A leucine on a loop, with a valine on one side and a glycine on the other, is the landmark of this site on a DUF3299 domain-containing protein from Paracoccaceae. The binder is a 123-residue nanobody, whose three binding loops are called CDR1, CDR2 and CDR3. Every structure and binding effect here is computed, not measured.

Target: MTTTEPAFLDFDELYSKVGVLGLEFSPRLAELAGQRVRMQGYLAPAHHGEPGPLVLTRAPFAGCSDCGSGHDWPDDSVFVFPTAAQPEFAPGKLTEVEGVLEYGSLRLADPDVLSLVRLRDAAWQDR

Starting nanobody: EVQLVESGGRLVRTGGSLRLSCAASGFTFSTYPTGWFRQAPGKEREVVAAIESDDGSTYHADFVKGRFTISRDNAKNTVYLQMNSLKPEDTAVYYCAASFVDYRTGRKVIAYWGQGTQVTVSS

Predicted complex (target, then binder):
Amino acid sequence: MTTTEPAFLDFDELYSKVGVLGLEFSPRLAELAGQRVRMQGYLAPAHHGEPGPLVLTRAPFAGCSDCGSGHDWPDDSVFVFPTAAQPEFAPGKLTEVEGVLEYGSLRLADPDVLSLVRLRDAAWQDR
Amino acid sequence: EVQLVESGGRLVRTGGSLRLSCAASGFTFSTYPTGWFRQAPGKEREVVAAIESDDGSTYHADFVKGRFTISRDNAKNTVYLQMNSLKPEDTAVYYCAASFVDYRTGRKVIAYWGQGTQVTVSS
């Protein structure tokens, strides 16, 4: 068995539910952790105007009418750590991202934010 | 390394009582919201009770109707679930869980689960 595309991971598969103890990671994340997966969404820089990780969101975040009101990234956001030599991304365009799935609480230093789901060694292309 | 280990699950008769324990190593329950979940065969895992890290406020699901009580002993780094007036419907694997809390936003995520302890309630 020689050819298998990386599994597709939908945003609806990240969390089973939100309850009194907060977000509950789905069993799908445990199943796929450490493997390359594909996700589809919208990329934005995690830091405005700075190099660093990107954030993948279910809907265009830069087009959010409330973006200037102090809201955090959506709960289901995914941090994306690109490999070197990636094409520029197109804000507002649906993009397929492939990377090594990692999940769990990780406080990033720059930006100083709590990351829950991450795609490492990531590469992408427009849809 | 963080570990949560449940104990105390066993077979009991309807109307009986049982106390479950969850011992933690590698972290401190007083710092993290914790709780008990259960999962019966073929059903989704559901929250039973929870206790907050700060003030120790508790939550109990409606289906336990004051029959179950969560408590925490910070000196022993252990969380308990006292289960009274047990019914066959309470038969399930019971899991201890703990949340990580982002102090900047207050956002919670369940970060740690125990392996579970089986509770079986017979007629």

Numbering runs sequentially along each chain, without an antibody scheme. Each design is made from the running best and compared with it.

## Design 1: R107I/K108Y

Should R107I/K108Y raise affinity? Prediction: no, a decrease is expected.

Two positive CDR3 side chains become neutral and more hydrophobic. Neither this design nor the start docks reliably, so contacts cannot explain the result.

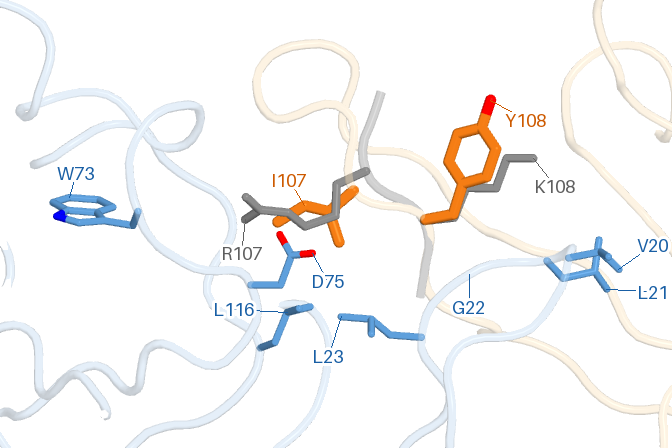
R107I/K108Y, with old side chains gray, new ones orange and target residues, including Leu21, Leu23 and Asp75, blue. Each close-up shows one of several predicted models, with close polar atoms joined by dashes; a bond that most other predictions lack is treated as absent in the text.

## Design 2: P33F

Is P33F good or bad news for binding? Prediction: bad news.

A large aromatic replaces a compact CDR1 proline, and the binding position remains uncertain.

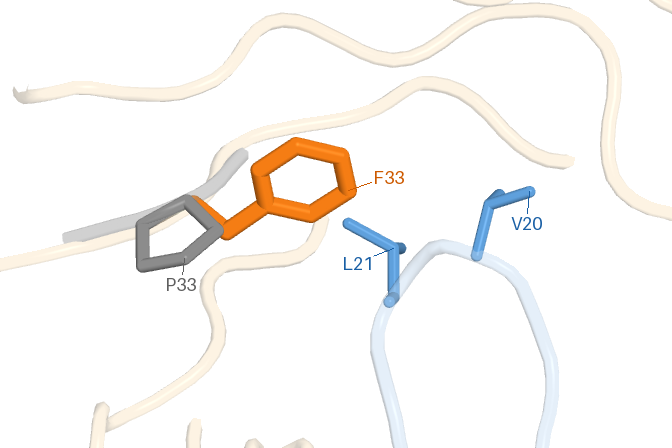
P33F by target Val20 and Leu21, with the old binder laid onto the new pose.

## Design 3: K108R/I110L

Does K108R/I110L favor or disfavor complex formation? Prediction: it disfavors it.

Both CDR3 swaps are conservative, keeping charge and hydrophobicity. There is still no trustworthy interface to interpret.

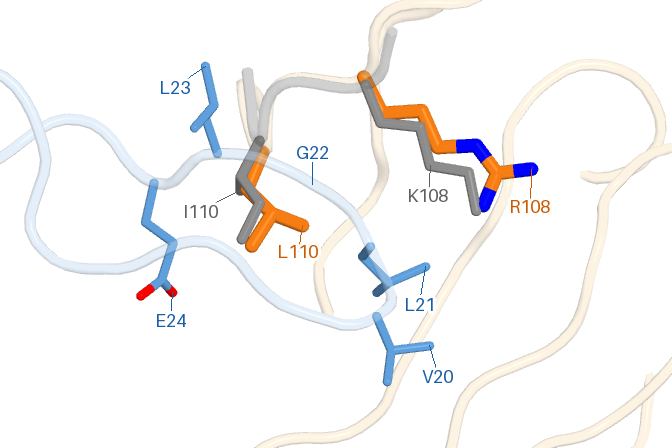
K108R/I110L beside target residues Val20 through Glu24.

## Design 4: A97F

What happens to binding with A97F? Prediction: it weakens.

This adds bulk at the base of CDR3 without settling the pose. The start remains the running best.

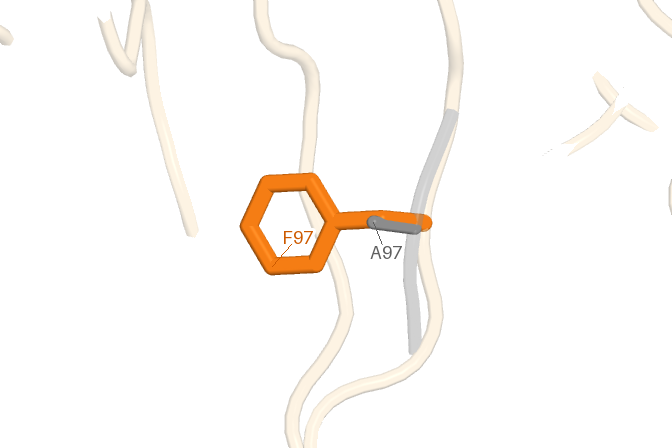
A97F, with the old binder laid onto the new pose and no target residue close enough to draw.

## Design 5: F100E

Is F100E positive, negative or null for affinity? Prediction: strongly positive.

A credible pose appears, with the new CDR3 glutamate against target Ser105. A carboxylate plausibly suits that hydroxyl neighbor better than a phenyl ring does. F100E is carried forward.

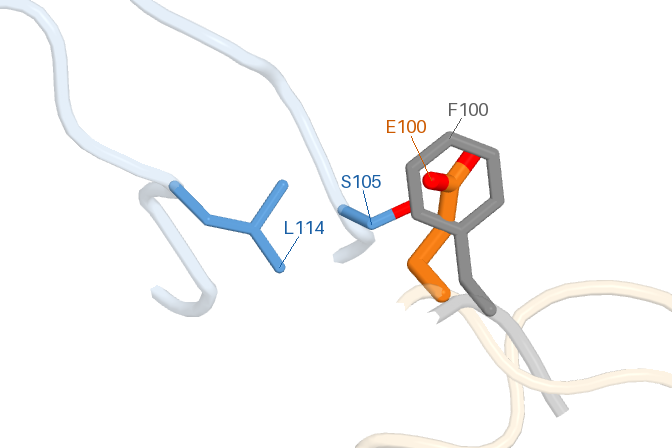
F100E with target Ser105 and Leu114.

## Design 6: V101L

Should V101L enhance or reduce affinity? Prediction: it should reduce it.

In CDR3, Val101 grazes target Arg107 and Leu114, while the longer leucine grazes only the arginine. So small a contact difference explains little.

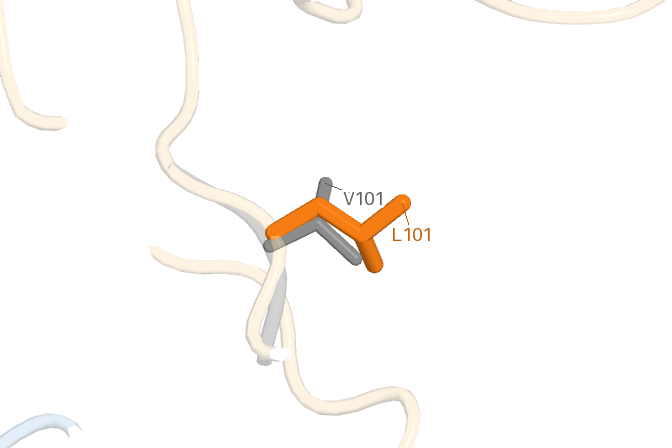
V101L, with no target residue near enough to show.

## Design 7: P33L

Is P33L expected to increase affinity? Prediction: no, affinity falls.

Leucine rests against target Leu21, which proline only brushes. However, binder Ala50 and Lys108 lose their packing on Leu21, and Lys108 loses its hydrogen bond to the target's Val20 backbone. The extra bulk may disturb the fit around this loop.

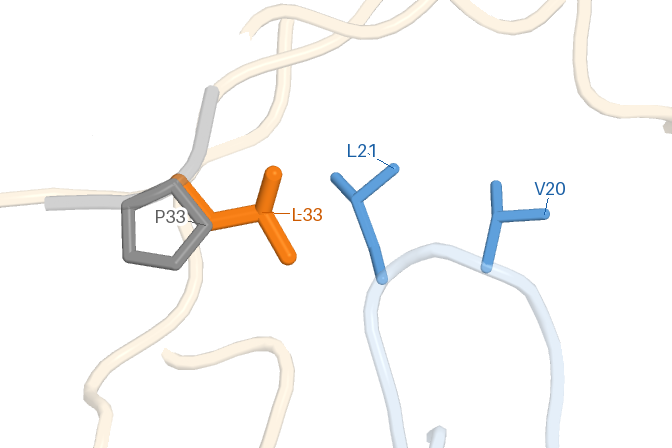
P33L beside target Val20 and Leu21.

## Design 8: D102N

What kind of news is D102N for binding? Prediction: very bad news.

Asp102 in CDR3 lies against target Leu114, whereas asparagine holds no lasting contact. Binder Glu100 picks up Leu114, but binder Arg107 loses its hydrogen bond to the target's Trp73 backbone, and binder Val109 leaves target Phe25. Since the shape hardly changes, the missing charge is a likely cause.

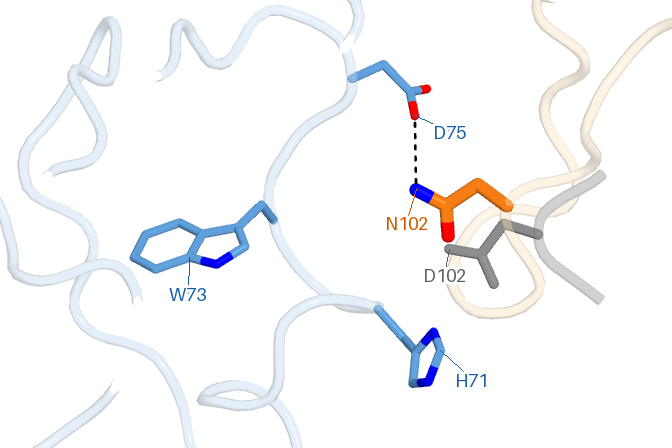
D102N with target His71, Trp73 and Asp75, the old binder overlaid on the new pose.

## Design 9: T34M/R104K

Is complex formation favored or disfavored by T34M/R104K? Prediction: favored.

In CDR1, methionine skims target Leu21 just as threonine does. In CDR3, lysine keeps arginine's charge and its hydrogen bond to the target's Asp112 backbone, and also nestles against that acidic residue. Binder Ser99 gains packing on Leu21, while binder Glu100 loses its packing on target Ser105. Neither change can be credited alone, and both are carried forward.

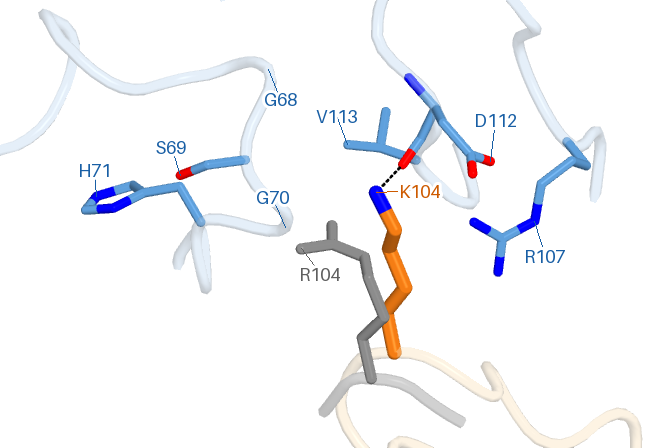
R104K among target residues including His71, Arg107 and Asp112.

## Design 10: R107N

How does binding respond to R107N? Prediction: it gets weaker.

The binder's Arg107, in CDR3, lies along target Leu23 and Asp75, hydrogen-bonds to the Trp73 backbone and forms a salt bridge with Asp75. Asparagine manages only a hydrogen bond to Asp75, presumably lacking the reach and charge for more.

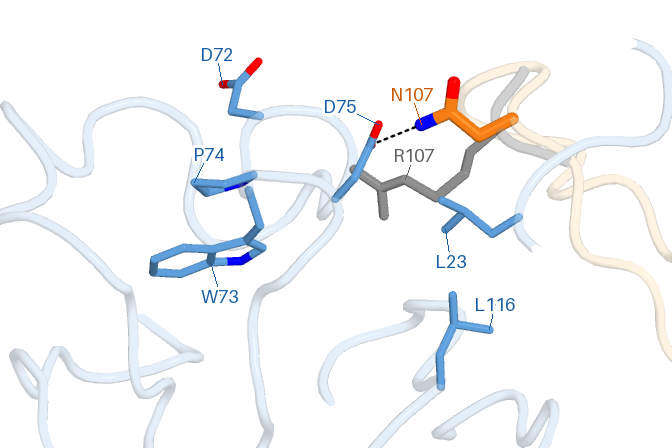
R107N facing target Leu23, Trp73 and Asp75.

## Design 11: S99E

How does S99E rate for affinity? Prediction: strongly negative.

Ser99 in CDR3 sits against target Leu21 and hydrogen-bonds to its backbone. With glutamate, no reliable pose remains, suggesting that a long, charged side chain fits poorly beside this hydrophobic loop.

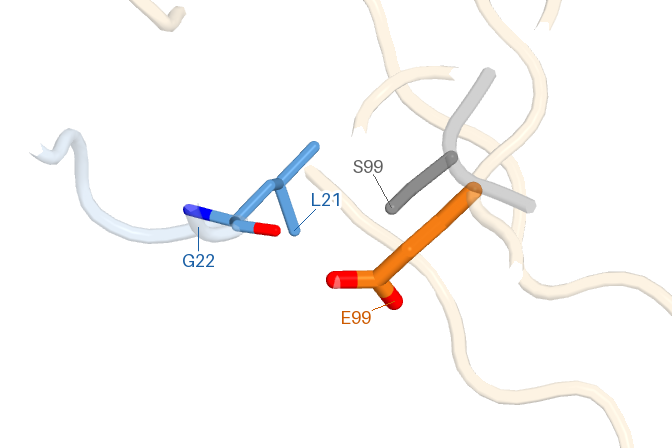
S99E next to target Leu21 and Gly22.

## Design 12: S99D

Is S99D affinity-enhancing or affinity-reducing? Prediction: sharply reducing.

The shorter acid also leaves the docking uncertain, so glutamate's length is probably not the whole problem. Both acids bring a charge, and neither normally donates a hydrogen bond as serine's hydroxyl can.

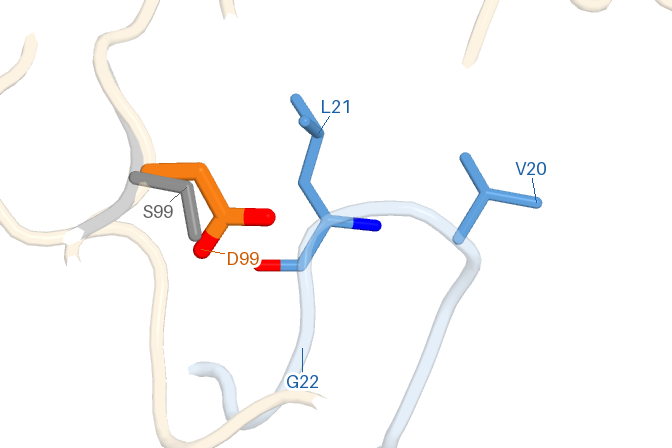
S99D laid onto the earlier design's pose, with target Val20, Leu21 and Gly22.

## Design 13: D102W

Should D102W increase affinity? Prediction: no, a large decrease is expected.

In the running best, binder Asp102 forms a salt bridge with the target's Arg107 and contacts Leu114. Tryptophan removes the charge, adds bulk and leaves no dependable pose. Together with D102N, this points to a need for an acid here.

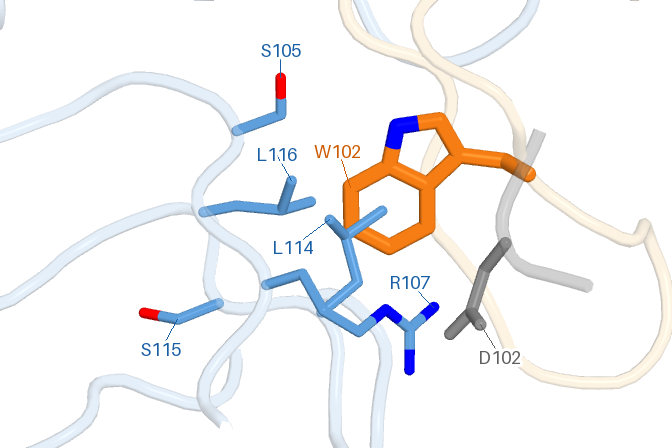
D102W laid onto the earlier design's pose, near target Ser105, Arg107 and Leu114.

## Design 14: A50Y

Does A50Y bring good or bad news for binding? Prediction: bad news.

Ala50 in CDR2 meets target Leu21, and tyrosine reaches Val20 as well. But binder Tyr59 loses its packing on Val20, and binder Lys108 its hydrogen bond to that residue's backbone. The new ring seems to compete with its neighbors for space.

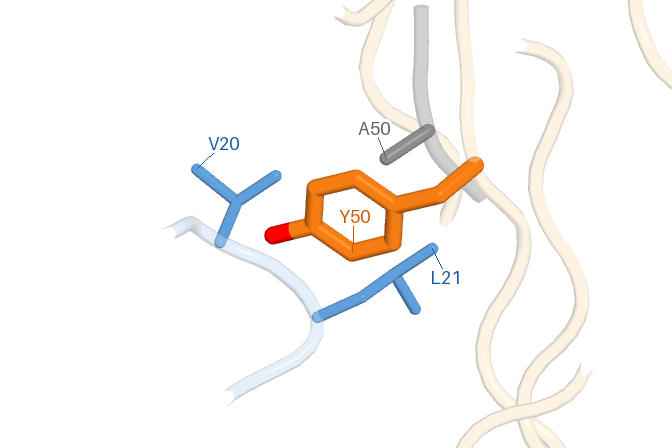
A50Y beside target Val20 and Leu21.

## Design 15: P33M/V109Y

Does P33M/V109Y help or hinder complex formation? Prediction: it hinders it.

Methionine presses on target Val20 and Leu21, where proline hardly reaches Leu21. In CDR3, Val109 fills a hydrophobic patch of target Leu23, Phe25 and Leu116. Tyrosine trades Phe25 for Leu114 and Ser105, hydrogen-bonding to the serine.

Meanwhile, binder Arg107 comes off Leu23, and binder Lys108 loses Val20 and Leu21. Crowding is plausible, though either change could be responsible.

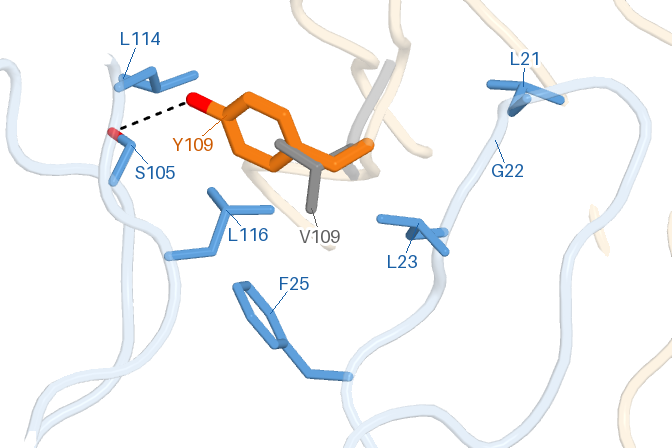
V109Y among target Leu23, Phe25, Ser105, Leu114 and Leu116.

## Design 16: P33N

What happens to binding if we go with P33N? Prediction: it improves.

Asparagine, like proline, only brushes target Leu21, so contacts do not explain the gain. Binder Lys108 again loses Val20 and Leu21, which suggests those losses alone did not sink earlier designs. A modest, polar residue may simply suit CDR1 better. P33N is carried forward.

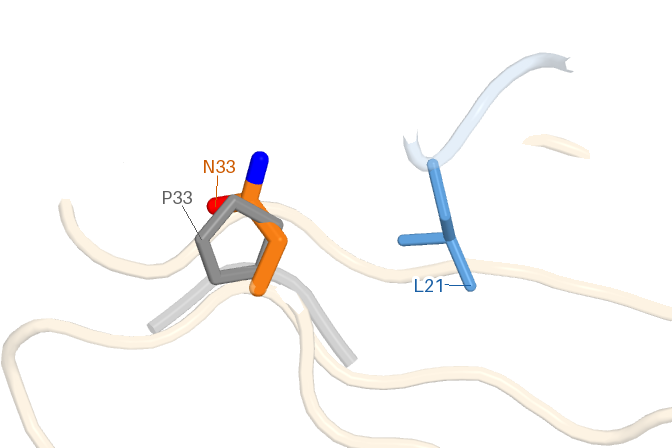
P33N next to target Leu21.

## Design 17: K108G

Is K108G positive, negative or null for affinity? Prediction: negative.

Glycine keeps this CDR3 position's backbone hydrogen bond with target Leu23. However, binder Glu100 slips off target Leu114, and binder Arg107 loses its bond to the target's Trp73 backbone. Glycine's flexibility may loosen the loop.

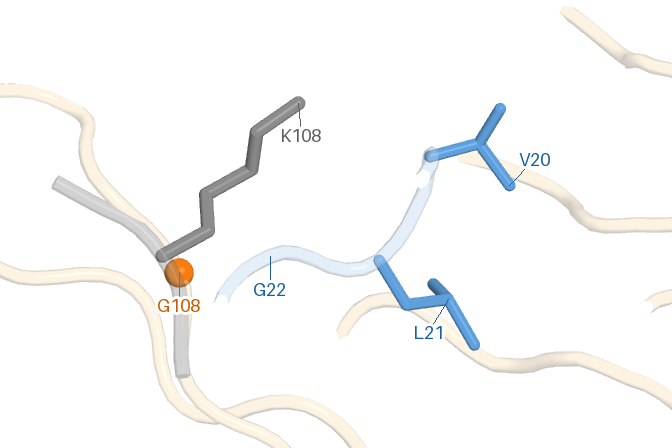
K108G with target Val20, Leu21 and Gly22.

## Design 18: Y103G/R107S

Should Y103G/R107S enhance or reduce affinity? Prediction: it should reduce it greatly.

Tyr103 in CDR3 leans on the target's Arg107 and hydrogen-bonds to Asp112, while glycine merely grazes that arginine. Serine at binder position 107 offers just a hydrogen bond to target Asp75, giving up the salt bridge, the packing and the bond to Trp73. Binder Lys104 also stops packing against Asp112. Both truncations remove contacts, and their costs cannot be separated.

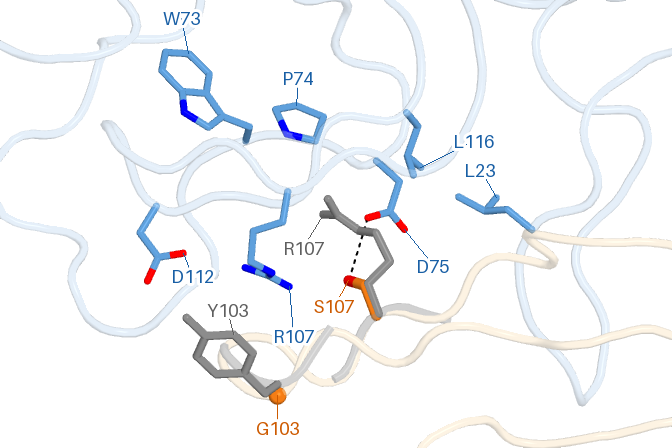
Y103G/R107S with target residues including Trp73, Asp75, Arg107 and Asp112.

## What this target wants

The overall best is design 16, carrying P33N/T34M/F100E/R104K. It has a confidently modelled interface and is predicted to bind far better than the start.

Final nanobody: EVQLVESGGRLVRTGGSLRLSCAASGFTFSTYNMGWFRQAPGKEREVVAAIESDDGSTYHADFVKGRFTISRDNAKNTVYLQMNSLKPEDTAVYYCAASEVDYKTGRKVIAYWGQGTQVTVSS

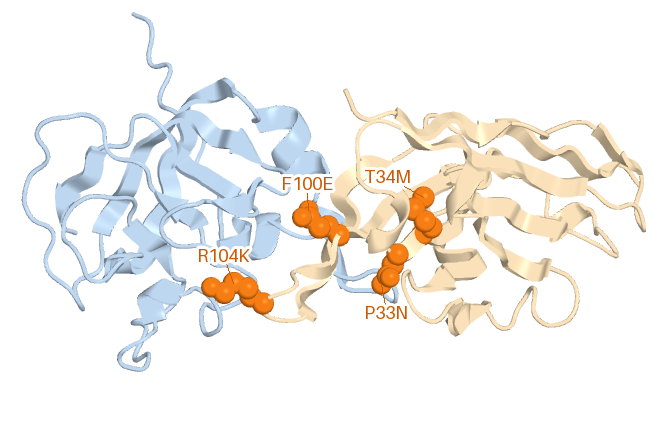
The final complex, with the target pale blue, the binder pale orange and side chains that differ from the start as orange spheres.

The predictions favor a close, uncrowded fit around the target's hydrophobic loop. Binder Phe37, Ala50, Ser99 and Ile110 surround target Leu21, while binder Val47 and Tyr59 cover target Val20. Binder Lys108 and Ile110 pair backbone to backbone with target Leu23, and the compact Val109 between them occupies the neighboring hydrophobic patch.

Elsewhere in CDR3, they favor matched polar groups. Binder Glu100 hydrogen-bonds to target Ser105, and binder Tyr103 and Lys104 hold target Asp112. Salt bridges join binder Asp102 to target Arg107, and binder Arg107 to target Asp75.

For the binder, the predictions therefore favor acids at 100 and 102, a long positive side chain at 107, small residues at 50 and 99, and asparagine at 33. They argue against acids at 99, glycine at 108 and larger hydrophobic side chains at 33, 50 or 101, even where the extra bulk touches more of the target.